The target is a SET domain-containing protein from Chloroflexota.

Target sequence: MFKVEEGGSAYGARLVATQPLTAGTVIHRITDYRTTPHPTYQTIQIGPDTHINELGMVAYLNHSCAPNTIIDTSELTISAVQDINAGADLTFFYASTEWEMERPFICLCGAPQCVRLMAGAKHLSVDTLSRYFINAHIRAFVLESLGVPALAQ

Starting binder sequence: EEEEDETPAERRRRSRREKLEAKMLLERKFFSLLRMFASSGDTHPAEGSDLKEEFGEKIRRLLRLMREQERE

Predicted starting complex, target first:
């Protein structure tokens, strides 16, 4: 369903669709990974204190503020949220999994609602986050930051 | 007018799309309630306190629903 393309994006390597993908398609199931408490620029956060690495081609899934995929950390799946043309980049919203990123960067996606600085969900408003699919651990962090973690019990 | 029968593969894709859309709808509802919760204490203290408890209870119930759906 996808391959790594070297170059051709502002971020270098990118993951691209090799065929048309319809909304709702499960593109990939993340099965071969190692857990770690230590985030790096290559990890994906899947819980409050839990990150995964050794992700192979998934490591080339770039950020967009107008993404065409989601990562669902409860299923460990990557799914299309819209129809995707063959040859299109596969992207997700990094703050949907990352609370506070080790390597913030300036987003170059060009979307009208671009957040500009991608540093994780910690620095984004509730209004901004409401536009995206957001994983459970990010919801929990938002509640904690508002002083009401008990609502998640 | 009768619709053509879906193939099993088409049915699975539609079902997954609908499940995904339902998850995203609950996410928007959560953040909408959370926005209301956060702003309810900024008005009158007495009125804001009662309203804040109402939104808090709605958020708690919604989070339970979301957890139950993830167990399926």

All structures and effects on binding described here are computed, and none has been tested by experiment.

With R16E/M24L/G56T in place, predicted binding rises, and this variant becomes the parent sequence. In the binder's first helix, E16 still packs on target V26 but lacks the arginine's salt bridge to target E75, which binder K23 now reaches. L24 only grazes target F133, where methionine packed. In the second helix, T56 adds a side chain against target P149 and A150. That packing is a plausible source of the gain, though no edit is tested alone.

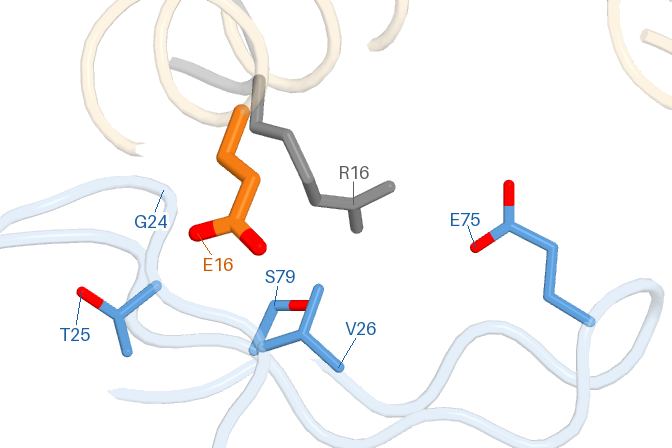
R16E near target V26 and E75, with the old side chain gray, the new one orange and target residues blue. In every panel, a dashed line is a polar contact in that particular model; the discussion ignores those that don't recur across predictions.

If you make E2F/R35L/S49R in this binder, predicted binding goes down. Binder positions 2 and 49 have no steady target contact before or after. In the first helix, R35 trades a salt bridge to target D127 and a hydrogen bond to target S130 for leucine packing on target V126. Losing those polar bonds may contribute, but the distant edits could matter too.

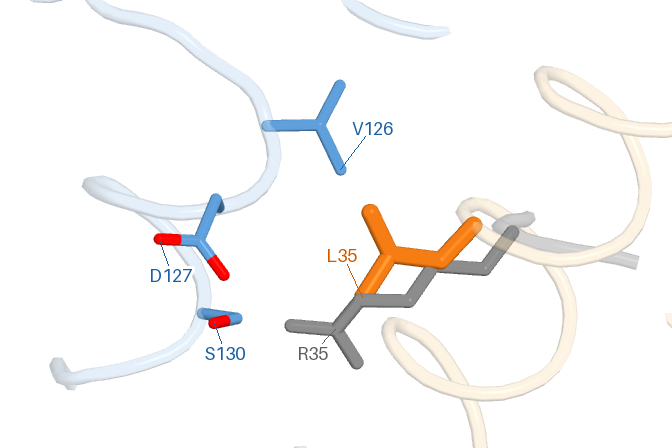
R35L with target V126, D127 and S130.

What L24M/L34I produces is weaker modeled binding. The restored methionine packs on target F133, and I34 touches target V126 and L146 just as leucine did. Elsewhere, binder E27 loses its salt bridge to target R139 and binder T56 leaves target P149. Side-chain shape in the first helix may therefore affect how the whole binder sits.

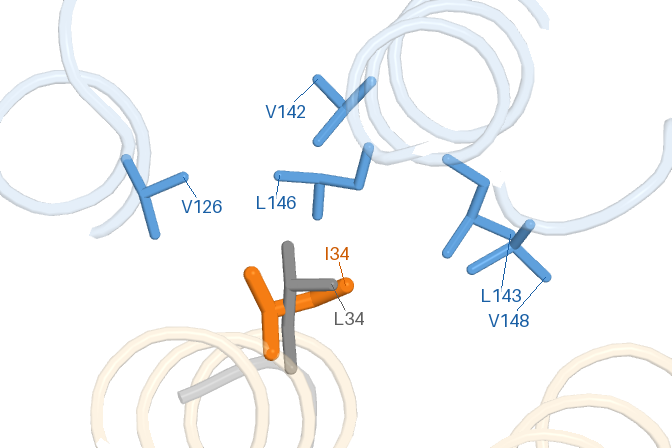
L34I among target V126, L143 and L146.

Swap in F37H/I59T and the design is predicted to be a weaker binder. Binder F37 packed on target V148, whereas histidine finds no steady partner. T59, in the second helix, still touches target L143 and adds target L151. Both edits put more polar groups by a hydrophobic surface, which probably suits it poorly.

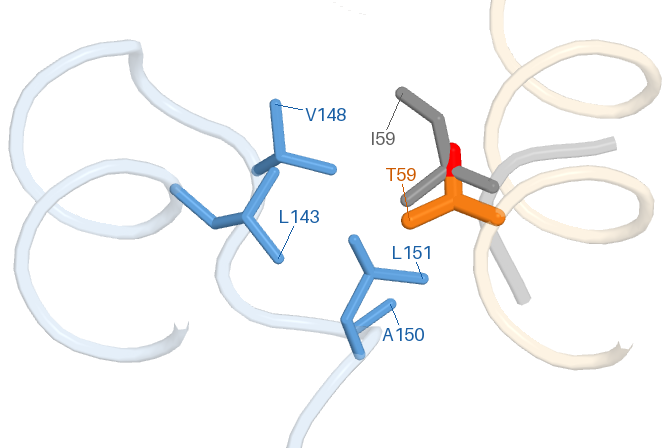
I59T with target L143, V148, A150 and L151.

With H44D/M66D/E70S in place, predicted binding stays level, and the edits are not kept. Binder loop position 44 stays clear of the target. In the second helix, S70 gives up the glutamate's salt bridge to target R139, while D66 forms one where methionine had packed. One acid may be standing in for the other.

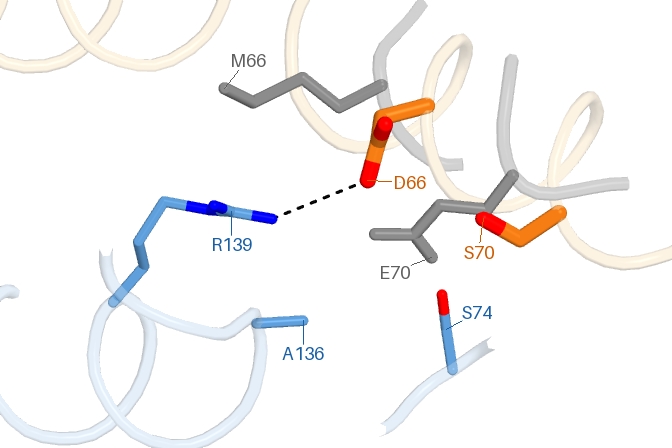
E70S and M66D with target S74, A136 and R139.

If you make R35K/I59V/E70L, modeled binding goes down sharply. Binder K35 keeps the hydrogen bond to target S130 but loses the salt bridge to target D127, and V59 still packs on target L143. L70 loses the bridge to target R139 and merely brushes target D72, S74 and E75. A leucine in this polar patch, with no replacement acid, is a likely cost.

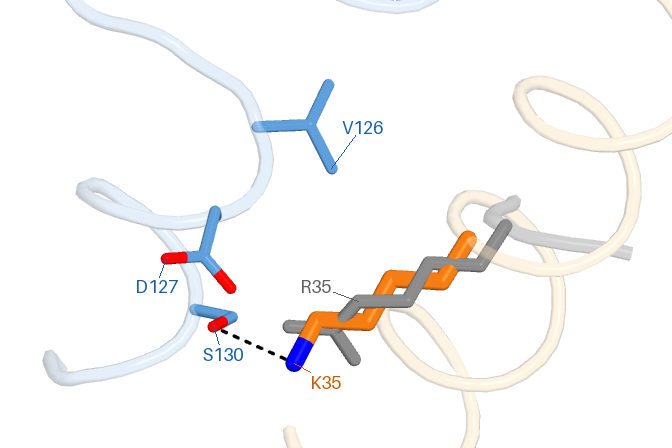
R35K with target V126, D127 and S130.

L63E/E70S produces weaker predicted binding. Binder E63 takes over the salt bridge to target R139, and S70 hydrogen-bonds to target S74. Since E70S was tolerated alongside M66D, the acid's position may matter: at 63 it replaces a leucine lying loosely against target L143, A150 and L151, a poor setting for a charge.

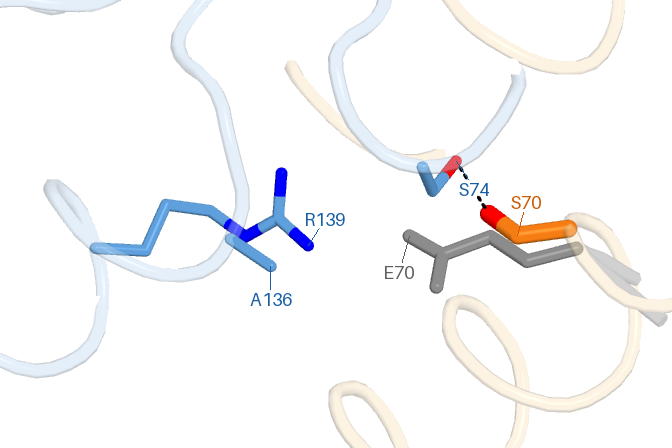
E70S with target S74, A136 and R139.

Swap in R35Y/I59L/L63R and the binder ends up much weaker in the prediction. Y35 loses the polar bonds to target D127 and S130, and L59 hardly reaches target L143. R63 hydrogen-bonds to the backbone of target Q153, at the chain's end, while binder R60 loses its bond to the backbone of target P149. The new terminal contact apparently cannot offset the losses.

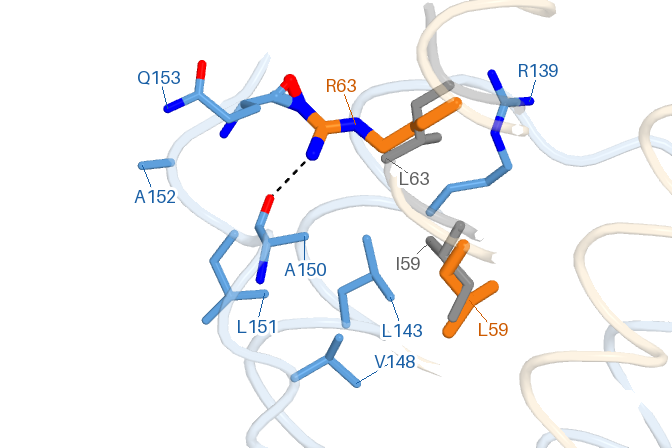
L63R and I59L with target R139, L143 and Q153.

With E27F/M66A in place, predicted binding falls steeply, and the complex is too uncertain for new contacts to be read. In the parent sequence, E27 in the first helix packs on target F133 and I134 and pairs with target R139, on which binder M66 also packs. Removing both the charge and the packing from that arginine may undo the center of the interface.

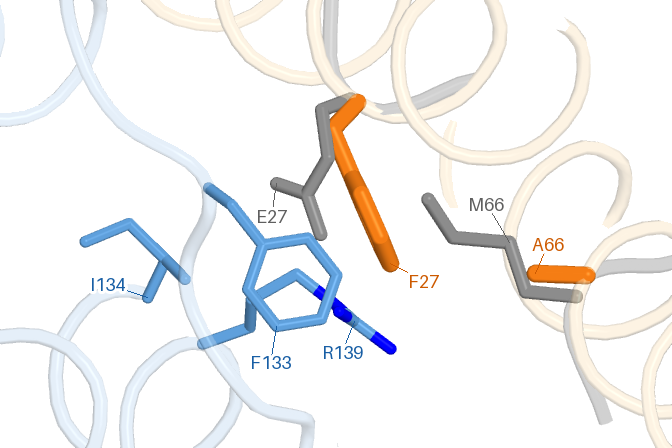
E27F and M66A with target F133, I134 and R139.

If you make E16R/R35E/G48S, computed binding goes far down. Binder R16 rests on target G24 instead of V26, and position 48 remains out of contact. E35 puts a negative charge beside target D127, so repulsion where there was a salt bridge is the clearest suspect.

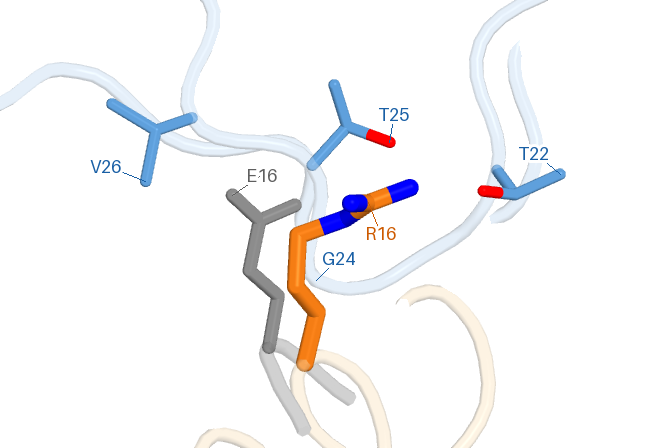
E16R with target G24 and V26.

What A38K/L62V produces is tighter predicted binding, and this variant becomes the parent sequence. Alanine 38, in the first helix, had no steady contact, but lysine packs on target V126, presumably through its long hydrocarbon stem. Binder R17 also regains the starting design's contact with target A23. Position 62 has no steady target contact as either residue, so any effect it has is probably indirect.

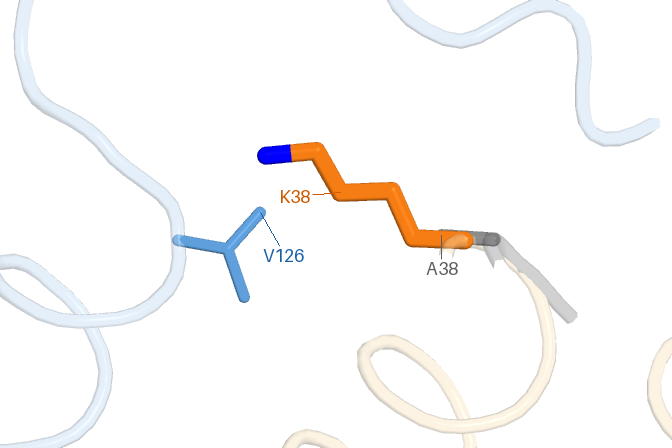
A38K beside target V126.

Swap in A9E/E27N/M66D and the result is a much weaker predicted binder. Binder position 9 stays off the target. N27 hydrogen-bonds to the backbone of target Y132 and I134 but cannot form a salt bridge with target R139. Binder D66 does form one, and that edit was tolerated earlier, so the missing glutamate at 27 is the likeliest cause.

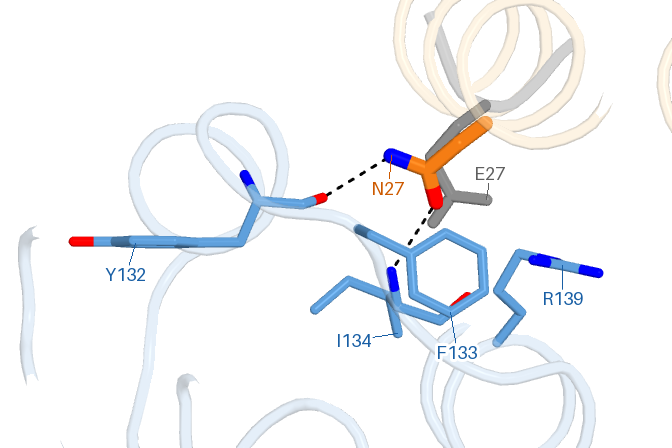
E27N with target Y132, F133, I134 and R139.

With R35L/F37Y in place, modeled binding stays level, and the parent sequence is unchanged. Binder L35 replaces the arginine's polar bonds with packing on target V126 and D127, and Y37 stays on target V148. The salt bridge from position 35 is thus dispensable here. R35L was part of a weaker variant earlier, and the contacts do not settle whether its companion edits or the changed parent sequence make the difference.

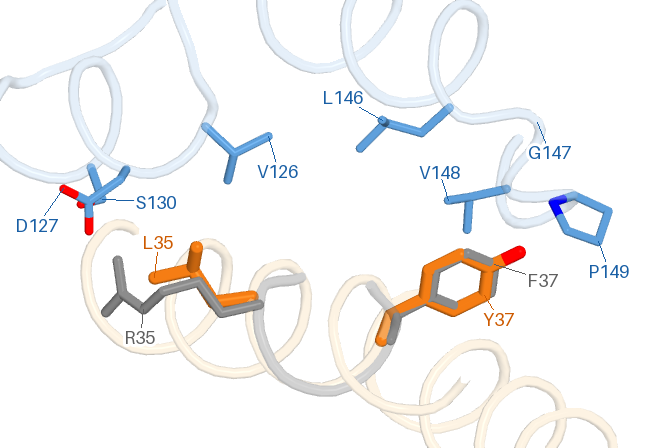
R35L and F37Y with target V126, D127, S130 and V148.

If you make L24I/R60E, predicted binding drops a long way. Binder I24 only skims target F133, where leucine now packed. E60, in the second helix, loses the arginine's packing on target A150 and its hydrogen bond to the backbone of target P149, a bond that glutamate's side chain cannot donate. It lies on target L151 instead, and binder T56 leaves target P149, suggesting a looser hold on the target's tail.

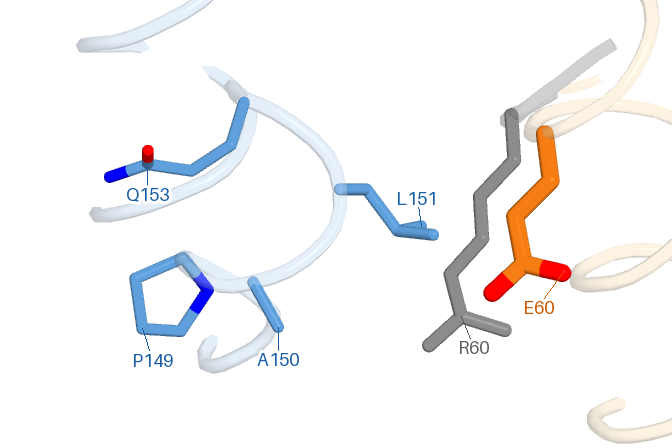
R60E with target P149, A150 and L151.

L24H/L34M/R60Q produces far weaker computed binding, with no reliable placement of the binder. The edits replace the leucine on target F133, the leucine on target V126 and L146, and the arginine bonded to target P149. These sites are spread along the interface, and the loss cannot be assigned to any one of them.

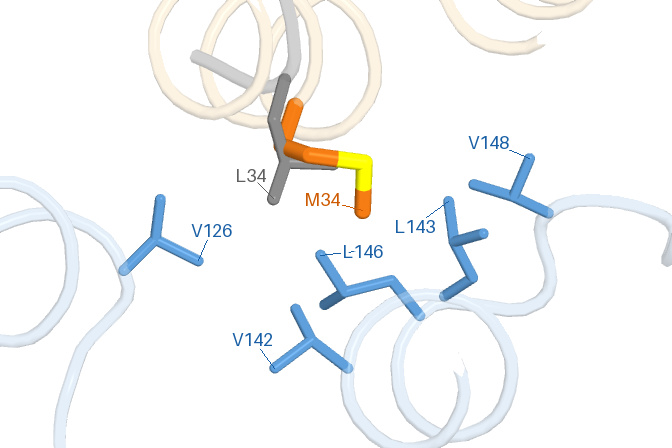
L34M among target V126, L143 and L146.

Swap in E16R/F37R/R60Q and the binder is expected to end up much weaker. R16 again shifts from target V26 to G24. R37 still touches target V148, but brings a charge to a hydrophobic spot. Q60 moves to target L151 and loses the backbone bond to target P149, as glutamate did, which fits a preference for arginine here.

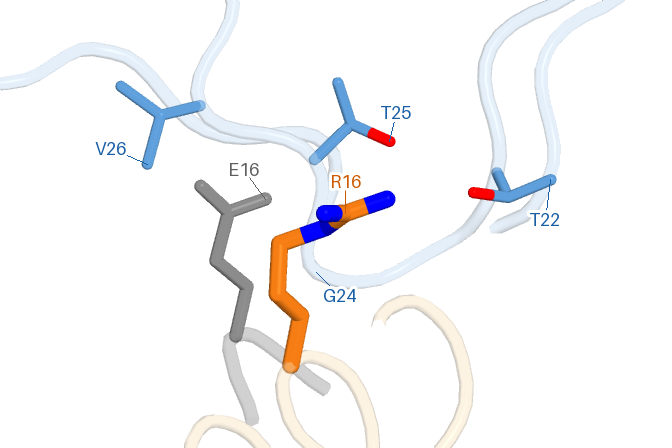
E16R with target T22, G24, T25 and V26.

With L34A/F37Y in place, predicted binding stays level, and neither edit is carried forward. The small A34 scarcely reaches target V126 and L146. Binder Y37, about a helical turn away, spreads over target L146, G147 and V148 and hydrogen-bonds to the backbone of G147. The tyrosine may make up for the packing that alanine loses.

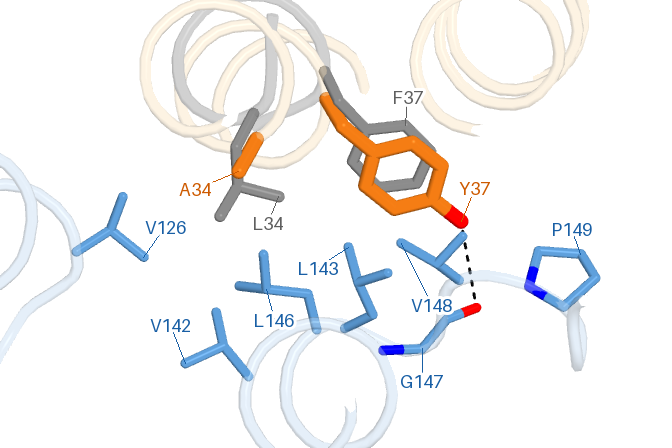
F37Y and L34A with target V126, L146, G147 and V148.

If you make L20F/E70D, modeled binding goes down. F20, in the first helix, keeps the contact with target G24 and adds target V81, although binder E16 and K19 lose their contacts with target V26 and E75. The shorter D70 no longer pairs with target R139 and sits near the acidic target D72 and E75. Both the ring's bulk and the misplaced charge could contribute.

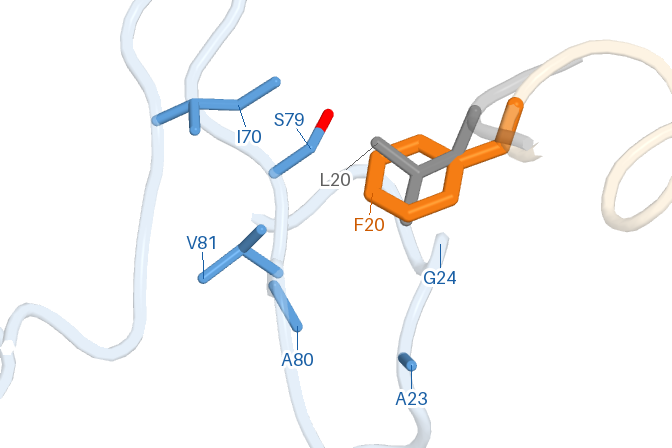
L20F with target G24, I70 and V81.

The best design overall carries R16E/M24L/A38K/G56T/L62V. It is predicted to bind far better than the starting binder, with a confidently modeled interface.

Final binder sequence: EEEEDETPAERRRRSEREKLEAKLLLERKFFSLLRMFKSSGDTHPAEGSDLKEEFTEKIRRVLRLMREQERE

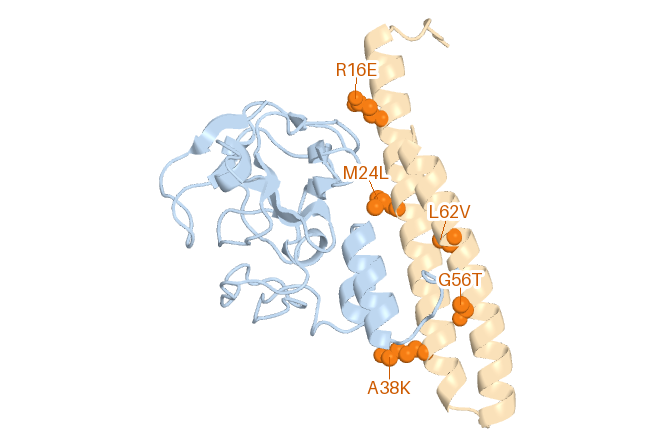
The final complex, with the target pale blue, the binder pale orange and the side chains that differ from the start as orange spheres.

The predictions favor a binder that surrounds target R139 with acids and packing. Glutamate at binder position 27 appears central, since both variants replacing it are far weaker. A second acid is best supplied by E70, or by D66 in its place, with F30 and M66 packing on the arginine in the final design.

On the target's hydrophobic surface, the predictions favor keeping L24 on target F133, F31 on target L129 and I134, and L34 on target V126 and L146, with K38 also reaching target V126. Position 34 tolerates alanine when paired with Y37, and position 37 does best with phenylalanine or tyrosine against target V148. Along the target's tail, the favored binder residues are T56, I59 and R60, the last donating a hydrogen bond to the backbone of target P149. Binder R35 suits target D127 and S130, though leucine can be tolerated.

The predictions disfavor an acid at binder position 35, polar or charged replacements at 37, 59 and 63, leucine or aspartate at 70, and the loss of arginine at 60. Every variant combines edits, so these preferences are inferences about individual positions.